The target was the NTR domain of rat metalloproteinase inhibitor 4.

Target sequence: CSCAPAHPQQHVCHSALVIRAKISSEKVVPASEDPADTQKMIRYEIKQIKMFKGFEKAKDIQYVYTPFDSSLCGVKLETNSQKQYLLTGQILSDGKVFIHLCNYIEPWEDLSLVQRESLNHHYHQNC

Starting antibody Fv, numbered sequentially along each chain: VH: QVQLVQSGAEVKKPGASVKVSCKAFGYTFTRYLIHWVRQAPGQGLEWVGWIYPKLITTNYAQKFQGRVTMTRDTSISTAYMELSRLRSDDTAVYYCARSPSPLTGNWYFDYWGQGTMVTVSS VL: DIQMTQSPSSVSASVGDRVTIACRASQSISNELNWYQQRPGKAPQLLIYAASTLQSGVPSRFSGSGSGTDFTLTINSLQPEDFATYYCQQVLSLRTTFGGGTKLEIK

Predicted starting complex, target first:
């Protein structure tokens, strides 16, 4: 996994979903129905606090998925805590919401007021 | 001004666990990976794994999977490595080192801790 | 995992000599290779990253070259402080690996 540097504006523009959420639980699941495919994913159960982008695709996101292995760009997030995250991601062909290490993912408390205001008003407008 | 300061030497018996700390100074702790690298006496460098302090994402070398746990406390800019079920061949100097985050295309370990000697003997 | 092979394992040389150290990857790693110097009893220090870029503060007598699978560290006009062990490192994969090291000894 290798990420290209990108401004948050570019991440918002290129992501299908941009949300603020808490992570309530996690479960390791198979990556596919194919028994020969031994790849695993983590399914995170989320409690959506706000959606900034993606309203047309999913109004109430319950789960996000990421590769189990960080060598495949998997992401570990703190679960069952008060910690909130900004998540950006894509929607897979089967409808799963997918996140990985190269997405714009930040603890909400680490965002500046300017960055928070940009999420509400500016990033969406400047694509 | 960037500095990584590690905890002191440890002597352990086989079967025990050890937890080494690495405190970061002079930079934004959550913006860089922390790697752990060990070196047995007279031997080369062996990468153990990394943690991304912004999150809790880790990656461990296959050899250590199941025996190593890497954690951090962002409030005190400190990373930890715990190695369990110690064996005599775990005797080594354990270094922490930082690298740019996975969001960049250029990885390098530009600052290293001073090393922590862990001796495992009966 | 990507294996890194260094050669030679040791080399004897005199002050003023030109020394080359080779590093080979088990698969192409593009230019994702670093070089480190380790003096006895000290932590390693970064010399070169991205195969050929010198880290700030590293003397110009050090140079790196290569891409793909074959890489070389060259030290022109060896100085007394250069007697150390040198390691290459691949960073293409998130599971980085080091070469076995090359010990540079005074003749």

All structures and binding outcomes described here were predicted by computer, and none was measured.

The first variant put proline in place of VH Leu103, and the modelled interface deteriorated. In CDR-H3, leucine had rested against target Cys102, whereas proline met target Cys3. VH Thr57 gained packing against target Lys76, but VL Leu94 lost its contact with target Ser71. The starting design remained the current lead.

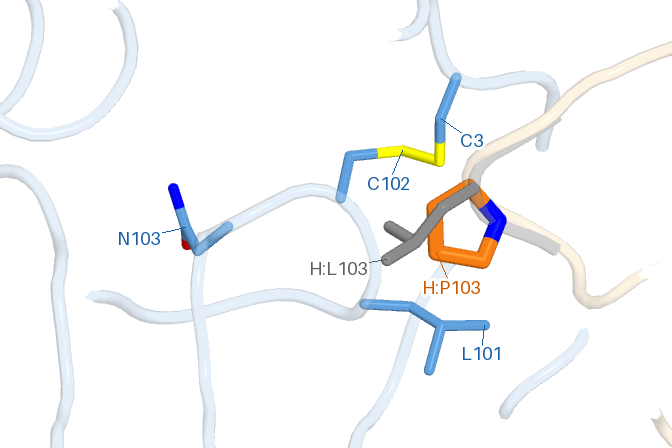
Proline (orange) in place of VH Leu103 (gray), with target Cys3, Leu101, Cys102 and Asn103 in blue. Throughout, dashed lines are the polar contacts of just the one model drawn; the text goes by what most predictions agree on, which may be fewer bonds.

The next variant combined valine in place of VH Ile34, alanine in place of VH Lys54, proline in place of VH Leu103 and alanine in place of VL Glu32. Together they were predicted to stabilize the complex. This time the backbone of VH Pro103 hydrogen-bonded to target His11 and the backbone of Ala6, and the residue nestled against target His11 and Asn103. In CDR-H2, Ala54 kept lysine's contact with target Pro107 but gave up its salt bridge to Glu106 and hydrogen bond to the Ile105 backbone. VH position 34 and VL position 32 had no steady target contact before or after.

Elsewhere, VH Thr30 gained a hydrogen bond to target Asp110, and VH Trp50 and Leu55 reached target Leu101 and Leu77, respectively. Since proline alone had been unfavorable, its companions may have let the loop settle differently, though no single replacement could be credited. All four were carried forward.

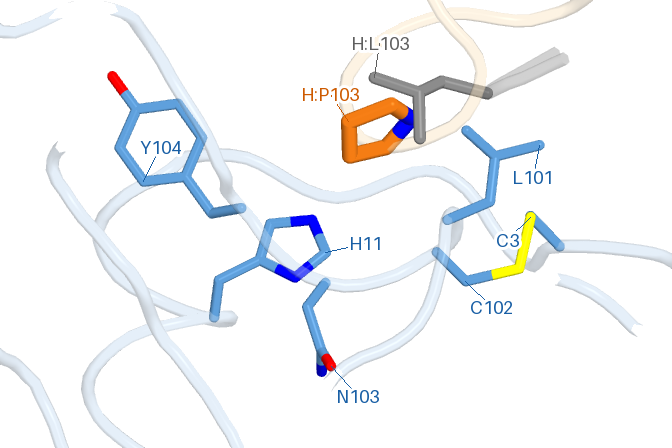
Proline in place of VH Leu103, with target His11, Cys102, Asn103 and Tyr104.

Leucine in place of both VH Thr58 and Pro103, isoleucine in place of VH Gly105 and valine in place of VH Asn106 were expected to hurt badly. The antibody could no longer be placed reliably. Losing both a rigid proline and a flexible glycine may have reshaped the CDR-H3 backbone that had bonded to target Ala6 and His11.

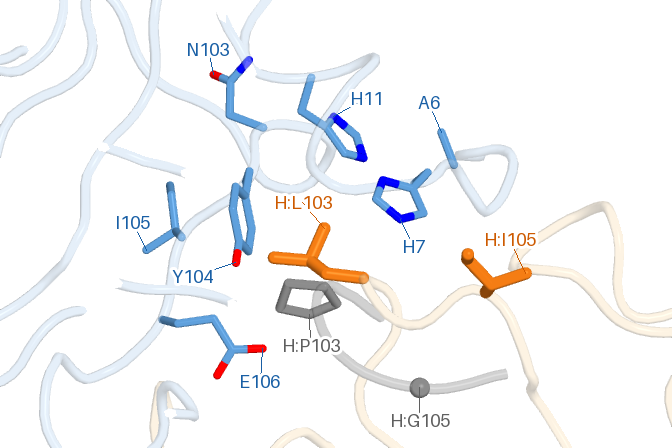
Leucine in place of VH Pro103 and isoleucine in place of VH Gly105, with target Ala6, His11 and Asn103, and the old binder overlaid on the new pose.

With phenylalanine in place of VH Trp107, the modelled interface improved. Neither ring made steady contact with the target, so the smaller one presumably acted indirectly, perhaps through the seating of CDR-H3. The VL Leu92 backbone gained a hydrogen bond to target Ser2, while VH Asn59 lost one to target Ser70. This variant became the current lead.

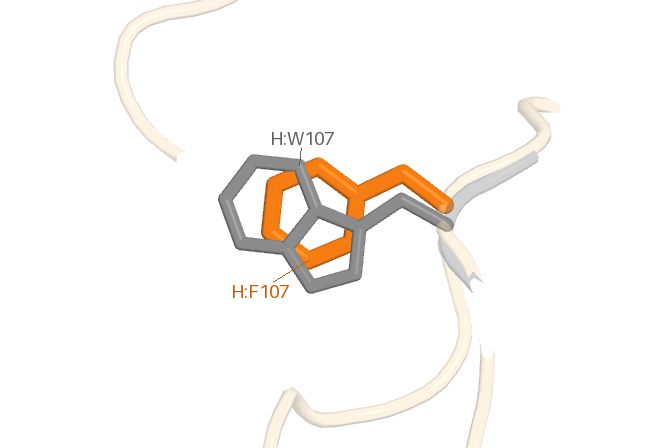
Phenylalanine in place of VH Trp107, with no target residue near enough to draw.

Phenylalanine in place of VH Leu33 left the modelled interface about as good as before. Leucine had made no steady contact from this CDR-H1 position, and the larger ring only grazed target Leu101. New hydrogen bonds from VH Asn59 to target Ser70 and Ser71 brought no net benefit, and leucine stayed.

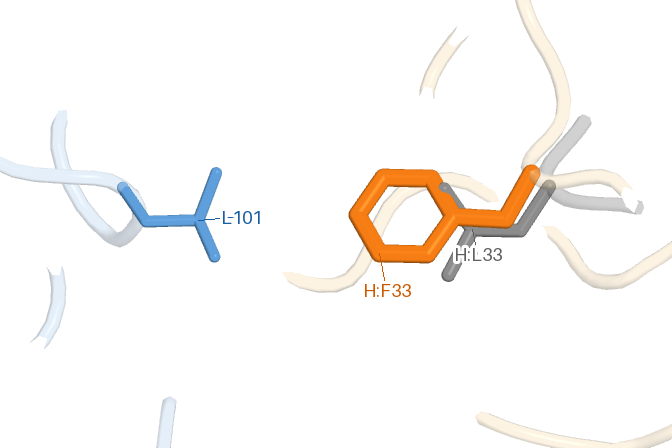
Phenylalanine in place of VH Leu33, with target Leu101.

With leucine in place of VH Phe109, the modelled interface probably deteriorated. Neither residue engaged the target from the base of CDR-H3, so the contacts offered no explanation. Phenylalanine was kept.

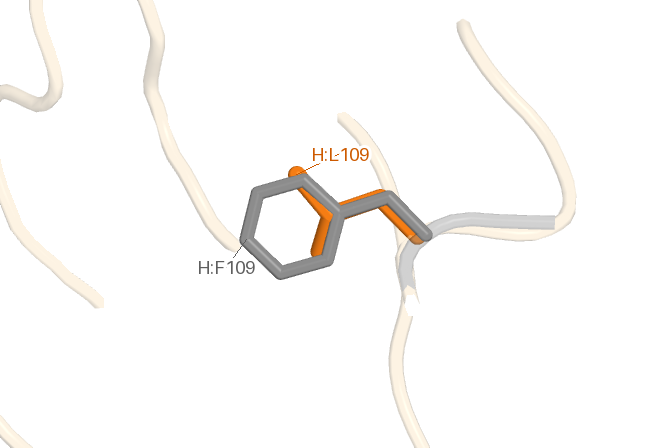
Leucine in place of VH Phe109, with no target residue near enough to draw.

Tyrosine in place of VH Thr58 was predicted to destabilize the complex. This CDR-H2 position kept its backbone hydrogen bond to target Ser70 and added packing against target Lys76. However, VH Arg72 lost its salt bridge to target Glu78, and VH Thr104 came away from target Pro8 and Tyr104. Accommodating the bulky ring may have cost more elsewhere than it gained locally, and it was not retained.

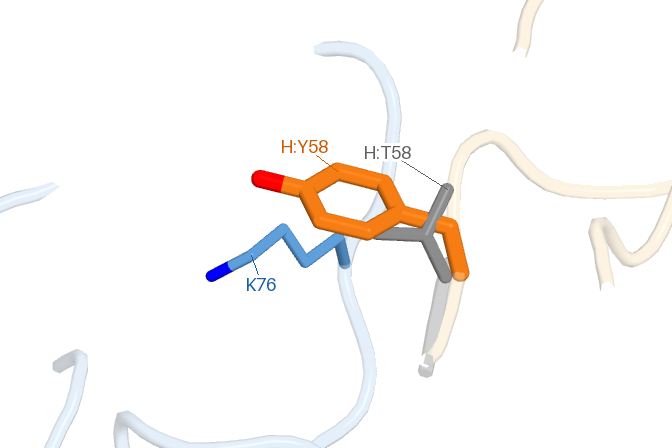
Tyrosine in place of VH Thr58, with target Lys76.

A variant with lysine in place of both VH Ala54 and Thr104, tyrosine in place of VH Pro103 and serine in place of VH Gly105 was predicted to destabilize the complex severely. No dependable binding arrangement emerged. In the current lead, VH Pro103 and Thr104 fitted against target Asn103, Pro8 and Tyr104, a surface that may have had little room for larger or charged side chains.

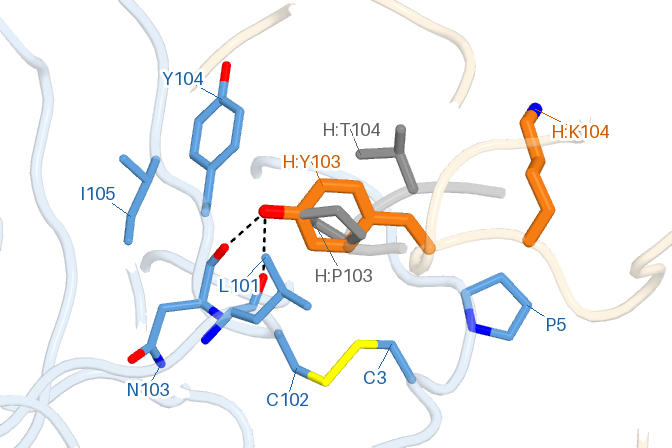
Tyrosine in place of VH Pro103 and lysine in place of VH Thr104, with target Cys3, Pro5 and Leu101 through Ile105.

Threonine in place of VH Asn59 was expected to make little difference. Asparagine had only brushed target Ser70 and Ser71, whereas threonine hydrogen-bonded to Ser70. Such a bond may barely repay the loss of bonds to water, and the current lead stood.

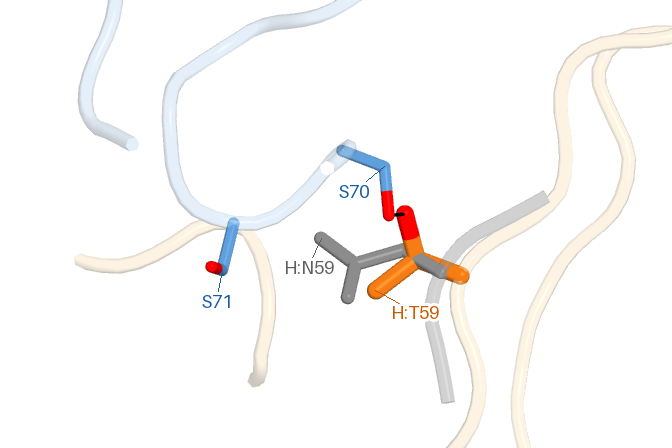
Threonine in place of VH Asn59, with target Ser70 and Ser71.

The modelled interface deteriorated sharply with tyrosine in place of VH Thr57. Threonine had hydrogen-bonded to the backbone of target Lys76, and with tyrosine the antibody's position became uncertain. This single replacement suggested that CDR-H2 needed a short polar side chain where it ran close to the target's main chain. Tyrosine also has a hydroxyl, but holds it much farther out.

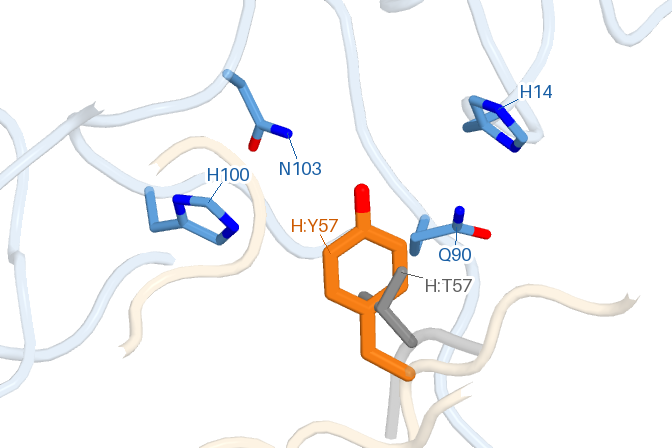
Tyrosine in place of VH Thr57, with target His14, Gln90, His100 and Asn103, and the old binder overlaid on the new pose.

Lysine in place of VH Ala54, phenylalanine in place of VH Pro103, serine in place of VH Gly105 and asparagine in place of VL Thr53 were together expected to hurt greatly. Lysine recovered its salt bridge to target Glu106 and its bond to the Ile105 backbone, but the antibody shifted. Phenylalanine lay against target Cys1, Cys3 and Leu101, without proline's bonds to Ala6 and His11, and neither serine nor asparagine made steady contact. VH Thr30 also lost its bond to target Asp110. The restored charge pair apparently could not offset these losses.

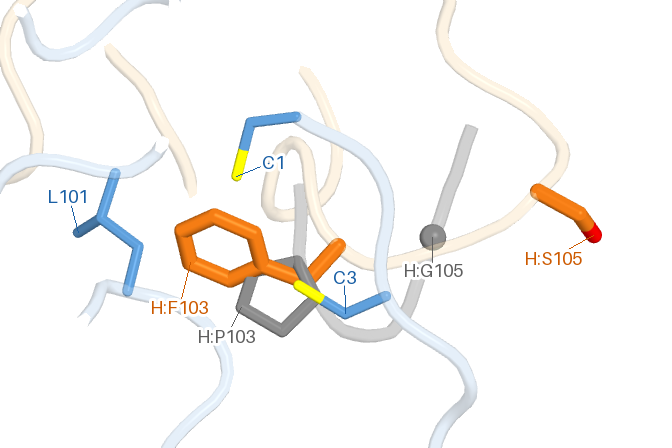
Phenylalanine in place of VH Pro103 and serine in place of VH Gly105, with target Cys1, Cys3 and Leu101, and the old binder overlaid on the new pose.

Another variant altered VH with glycine in place of Ala54, valine in place of Ile56, phenylalanine in place of Pro103 and proline in place of Thr104. The modelled interface deteriorated markedly, leaving no trustworthy placement. VH Ala54 had touched target Pro107, and VH Ile56 had spanned target Lys76, Leu77 and Glu78. Trimming both while rebuilding the CDR-H3 tip may have loosened both loops at once.

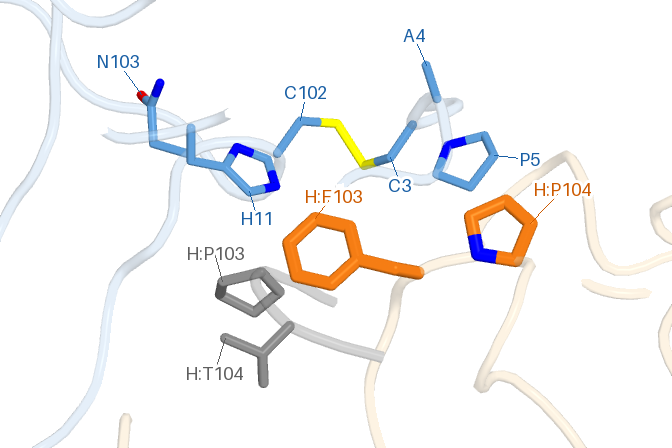
Phenylalanine in place of VH Pro103 and proline in place of VH Thr104, with target Cys3, Pro5 and His11, and the old binder overlaid on the new pose.

A related VH variant had valine in place of Ile56, serine in place of Thr58, phenylalanine in place of Pro103 and proline in place of Thr104. It was predicted to destabilize the complex heavily, and its contacts could not be assigned with confidence. Keeping VH Ala54 was thus not enough to rescue the shared replacements here.

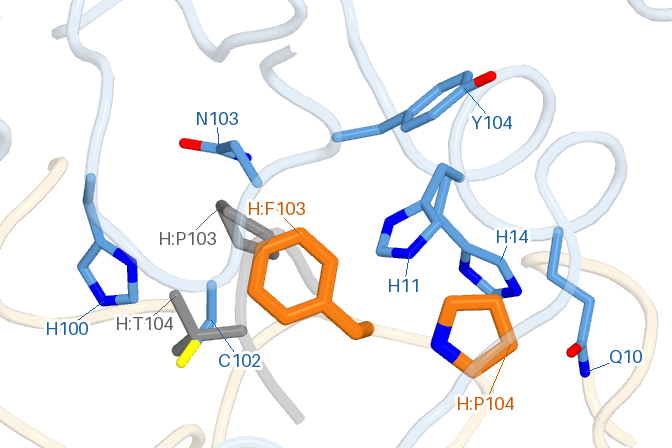
Phenylalanine in place of VH Pro103 and proline in place of VH Thr104, with target Gln10, His11 and His14, and the old binder overlaid on the new pose.

Tyrosine in place of VH Asn106 was expected neither to help nor to hurt. Both residues merely skimmed target Pro5. VH Pro103 gained packing against target His11 and Cys102, but the links from VH Thr30, Ile56 and Arg72 to target Asp110, Leu77 and Glu78, respectively, were lost. The changes seemed to cancel, and asparagine stayed.

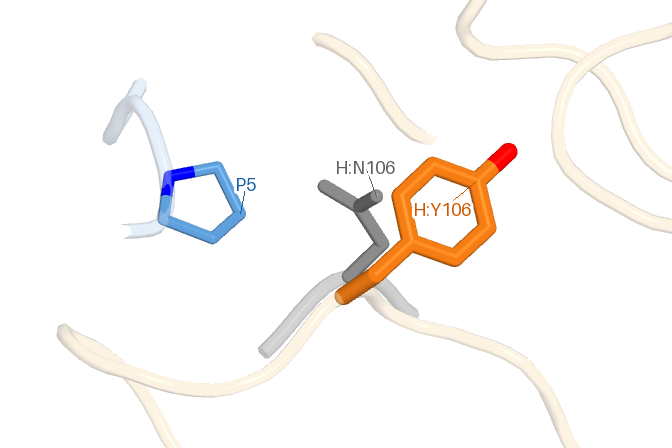
Tyrosine in place of VH Asn106, with target Pro5.

In VH, glutamate in place of Ile56, valine in place of Pro102, tyrosine in place of Pro103 and isoleucine in place of Asn106 were expected to hurt severely. The complex had no well-defined geometry. Glutamate may have been repelled by target Glu78, which isoleucine had contacted, and removing both prolines may have slackened the loop beside target Cys3, Leu101 and Asn103. These effects could not be separated.

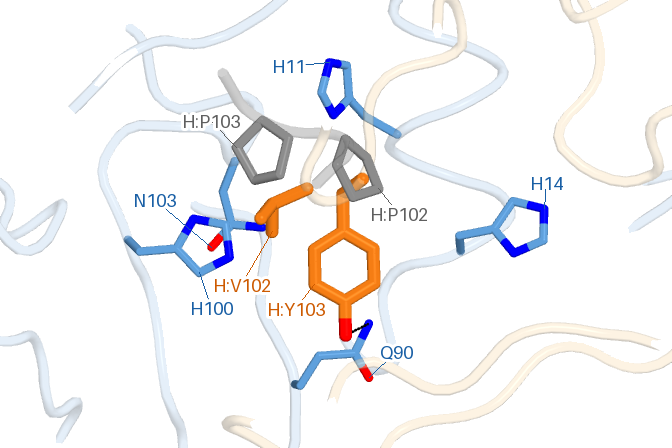
Tyrosine in place of VH Pro103 and valine in place of VH Pro102, with target His11, His14 and Asn103, and the old binder overlaid on the new pose.

With valine in place of VH Thr104, predicted stability was essentially unchanged. The similarly shaped valine sat against the same target Pro8 and Tyr104, suggesting that shape mattered more than the hydroxyl. VH Pro103 added packing against target His11 and Cys102, and VL Leu94 against target Cys3, but the current lead kept threonine.

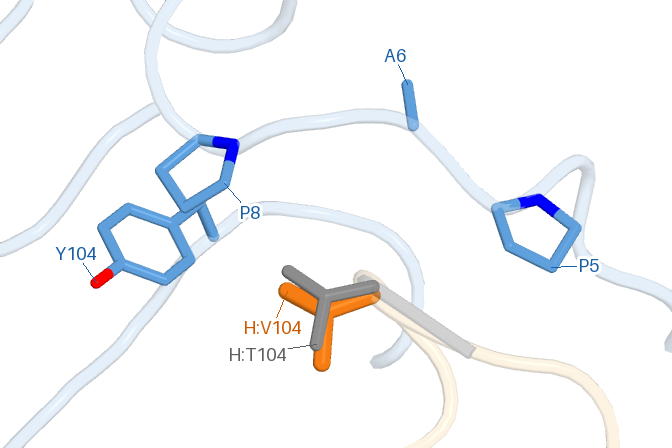
Valine in place of VH Thr104, with target Pro5, Ala6, Pro8 and Tyr104.

Glycine in place of Ala54, valine in place of Ile56, phenylalanine in place of Pro103 and glutamate in place of Gly105, all in VH, were predicted to destabilize the complex greatly. The antibody found no convincing position, even with VH Thr104 intact. Reduced CDR-H2 packing and the loss of proline were plausible causes, as was the new charge near target Pro5.

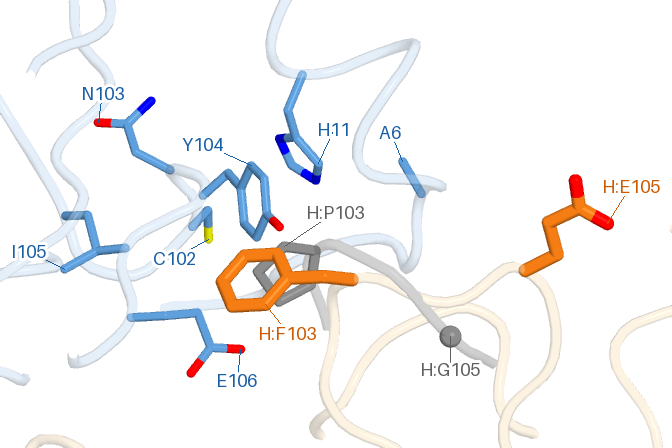
Phenylalanine in place of VH Pro103 and glutamate in place of VH Gly105, with target Ala6, His11 and Asn103, and the old binder overlaid on the new pose.

Lysine in place of VH Tyr52 was expected to help. Tyrosine had made only glancing contact with target Leu101 and Ile105, whereas the long, positively charged lysine formed a salt bridge with target Glu106. VH Pro103 also gained packing against target His11 and Cys102, but neutral variants had done the same, making the salt bridge the likelier cause. Target Glu106 thus had a partner again while VH position 54 stayed small. This variant became the current lead.

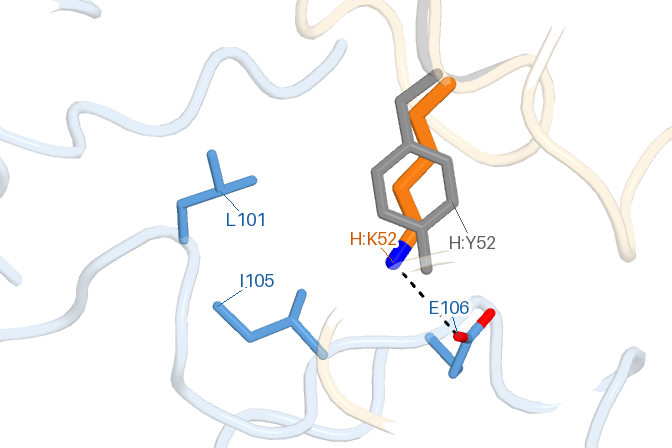
Lysine in place of VH Tyr52, with target Leu101, Ile105 and Glu106.

On this background, valine in place of VH Thr104 made no appreciable difference to the modelled interface. Contact with target Pro8 and Tyr104 persisted, and a new hydrogen bond from VH Arg31 to the backbone of target Asp110 brought no clear advantage. Threonine was retained.

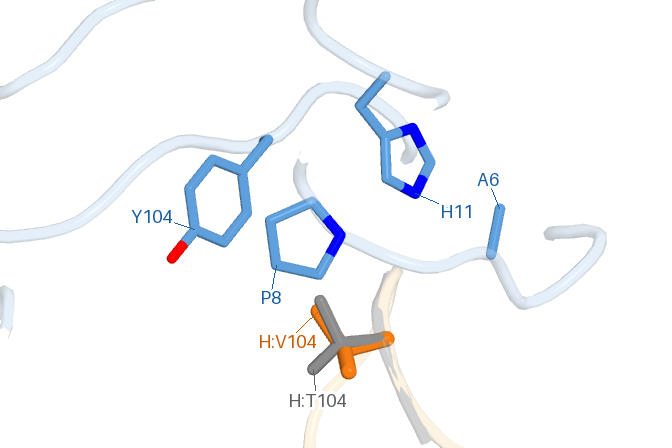
Valine in place of VH Thr104, with target Ala6, Pro8, His11 and Tyr104.

The best design overall differed from the start by VH Val34, Lys52, Ala54, Pro103 and Phe107, and VL Ala32. Its interface was modelled with confidence and was predicted to be far better than the starting one.

Final design: VH: QVQLVQSGAEVKKPGASVKVSCKAFGYTFTRYLVHWVRQAPGQGLEWVGWIKPALITTNYAQKFQGRVTMTRDTSISTAYMELSRLRSDDTAVYYCARSPSPPTGNFYFDYWGQGTMVTVSS VL: DIQMTQSPSSVSASVGDRVTIACRASQSISNALNWYQQRPGKAPQLLIYAASTLQSGVPSRFSGSGSGTDFTLTINSLQPEDFATYYCQQVLSLRTTFGGGTKLEIK

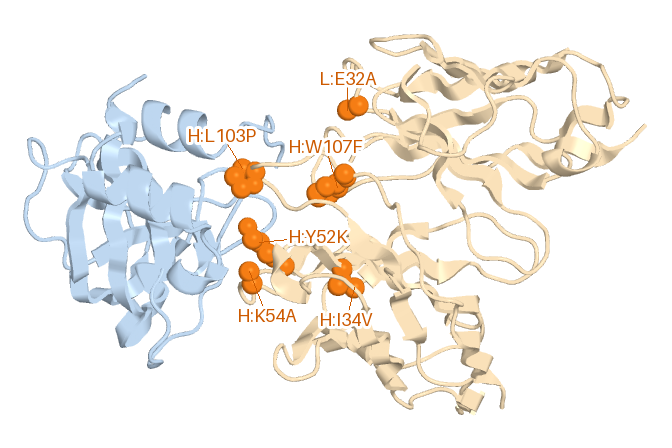
The whole final complex, with the target pale blue, the binder pale orange and side chains that differ from the start as orange spheres.

The predictions favored a compact CDR-H3 tip. VH Pro102 met target Cys3, while VH Pro103 offered backbone hydrogen bonds to target Ala6 and His11 and fitted against Cys102 through Tyr104. That proline was favored only in combination, and although every variant that removed it fared far worse, each carried other replacements too. At VH position 104, a small branched side chain, threonine or valine, suited target Pro8 and Tyr104. Away from the target, phenylalanine was preferred to tryptophan at VH position 107 and probably to leucine at 109.

In CDR-H2, the predictions favored lysine at VH position 52 to pair with target Glu106, and a short polar threonine at 57 to bond with the target Lys76 backbone. Alanine sufficed at VH position 54, beside target Pro107. The hydrophobic VH Trp50, Leu55 and Ile56 covered target Leu101, Tyr85, Ile105 and Lys76 through Glu78. Framework VH Arg72 paired with target Glu78, and VL Leu92 and Leu94 held the target's N terminus through backbone hydrogen bonds.

The predictions argued against tyrosine at VH positions 57 and 58, and against combinations that put a bulky residue at VH position 103. They gave little reward for extra peripheral hydrogen bonds, and favored keeping both VH loops seated over adding a local contact at their expense.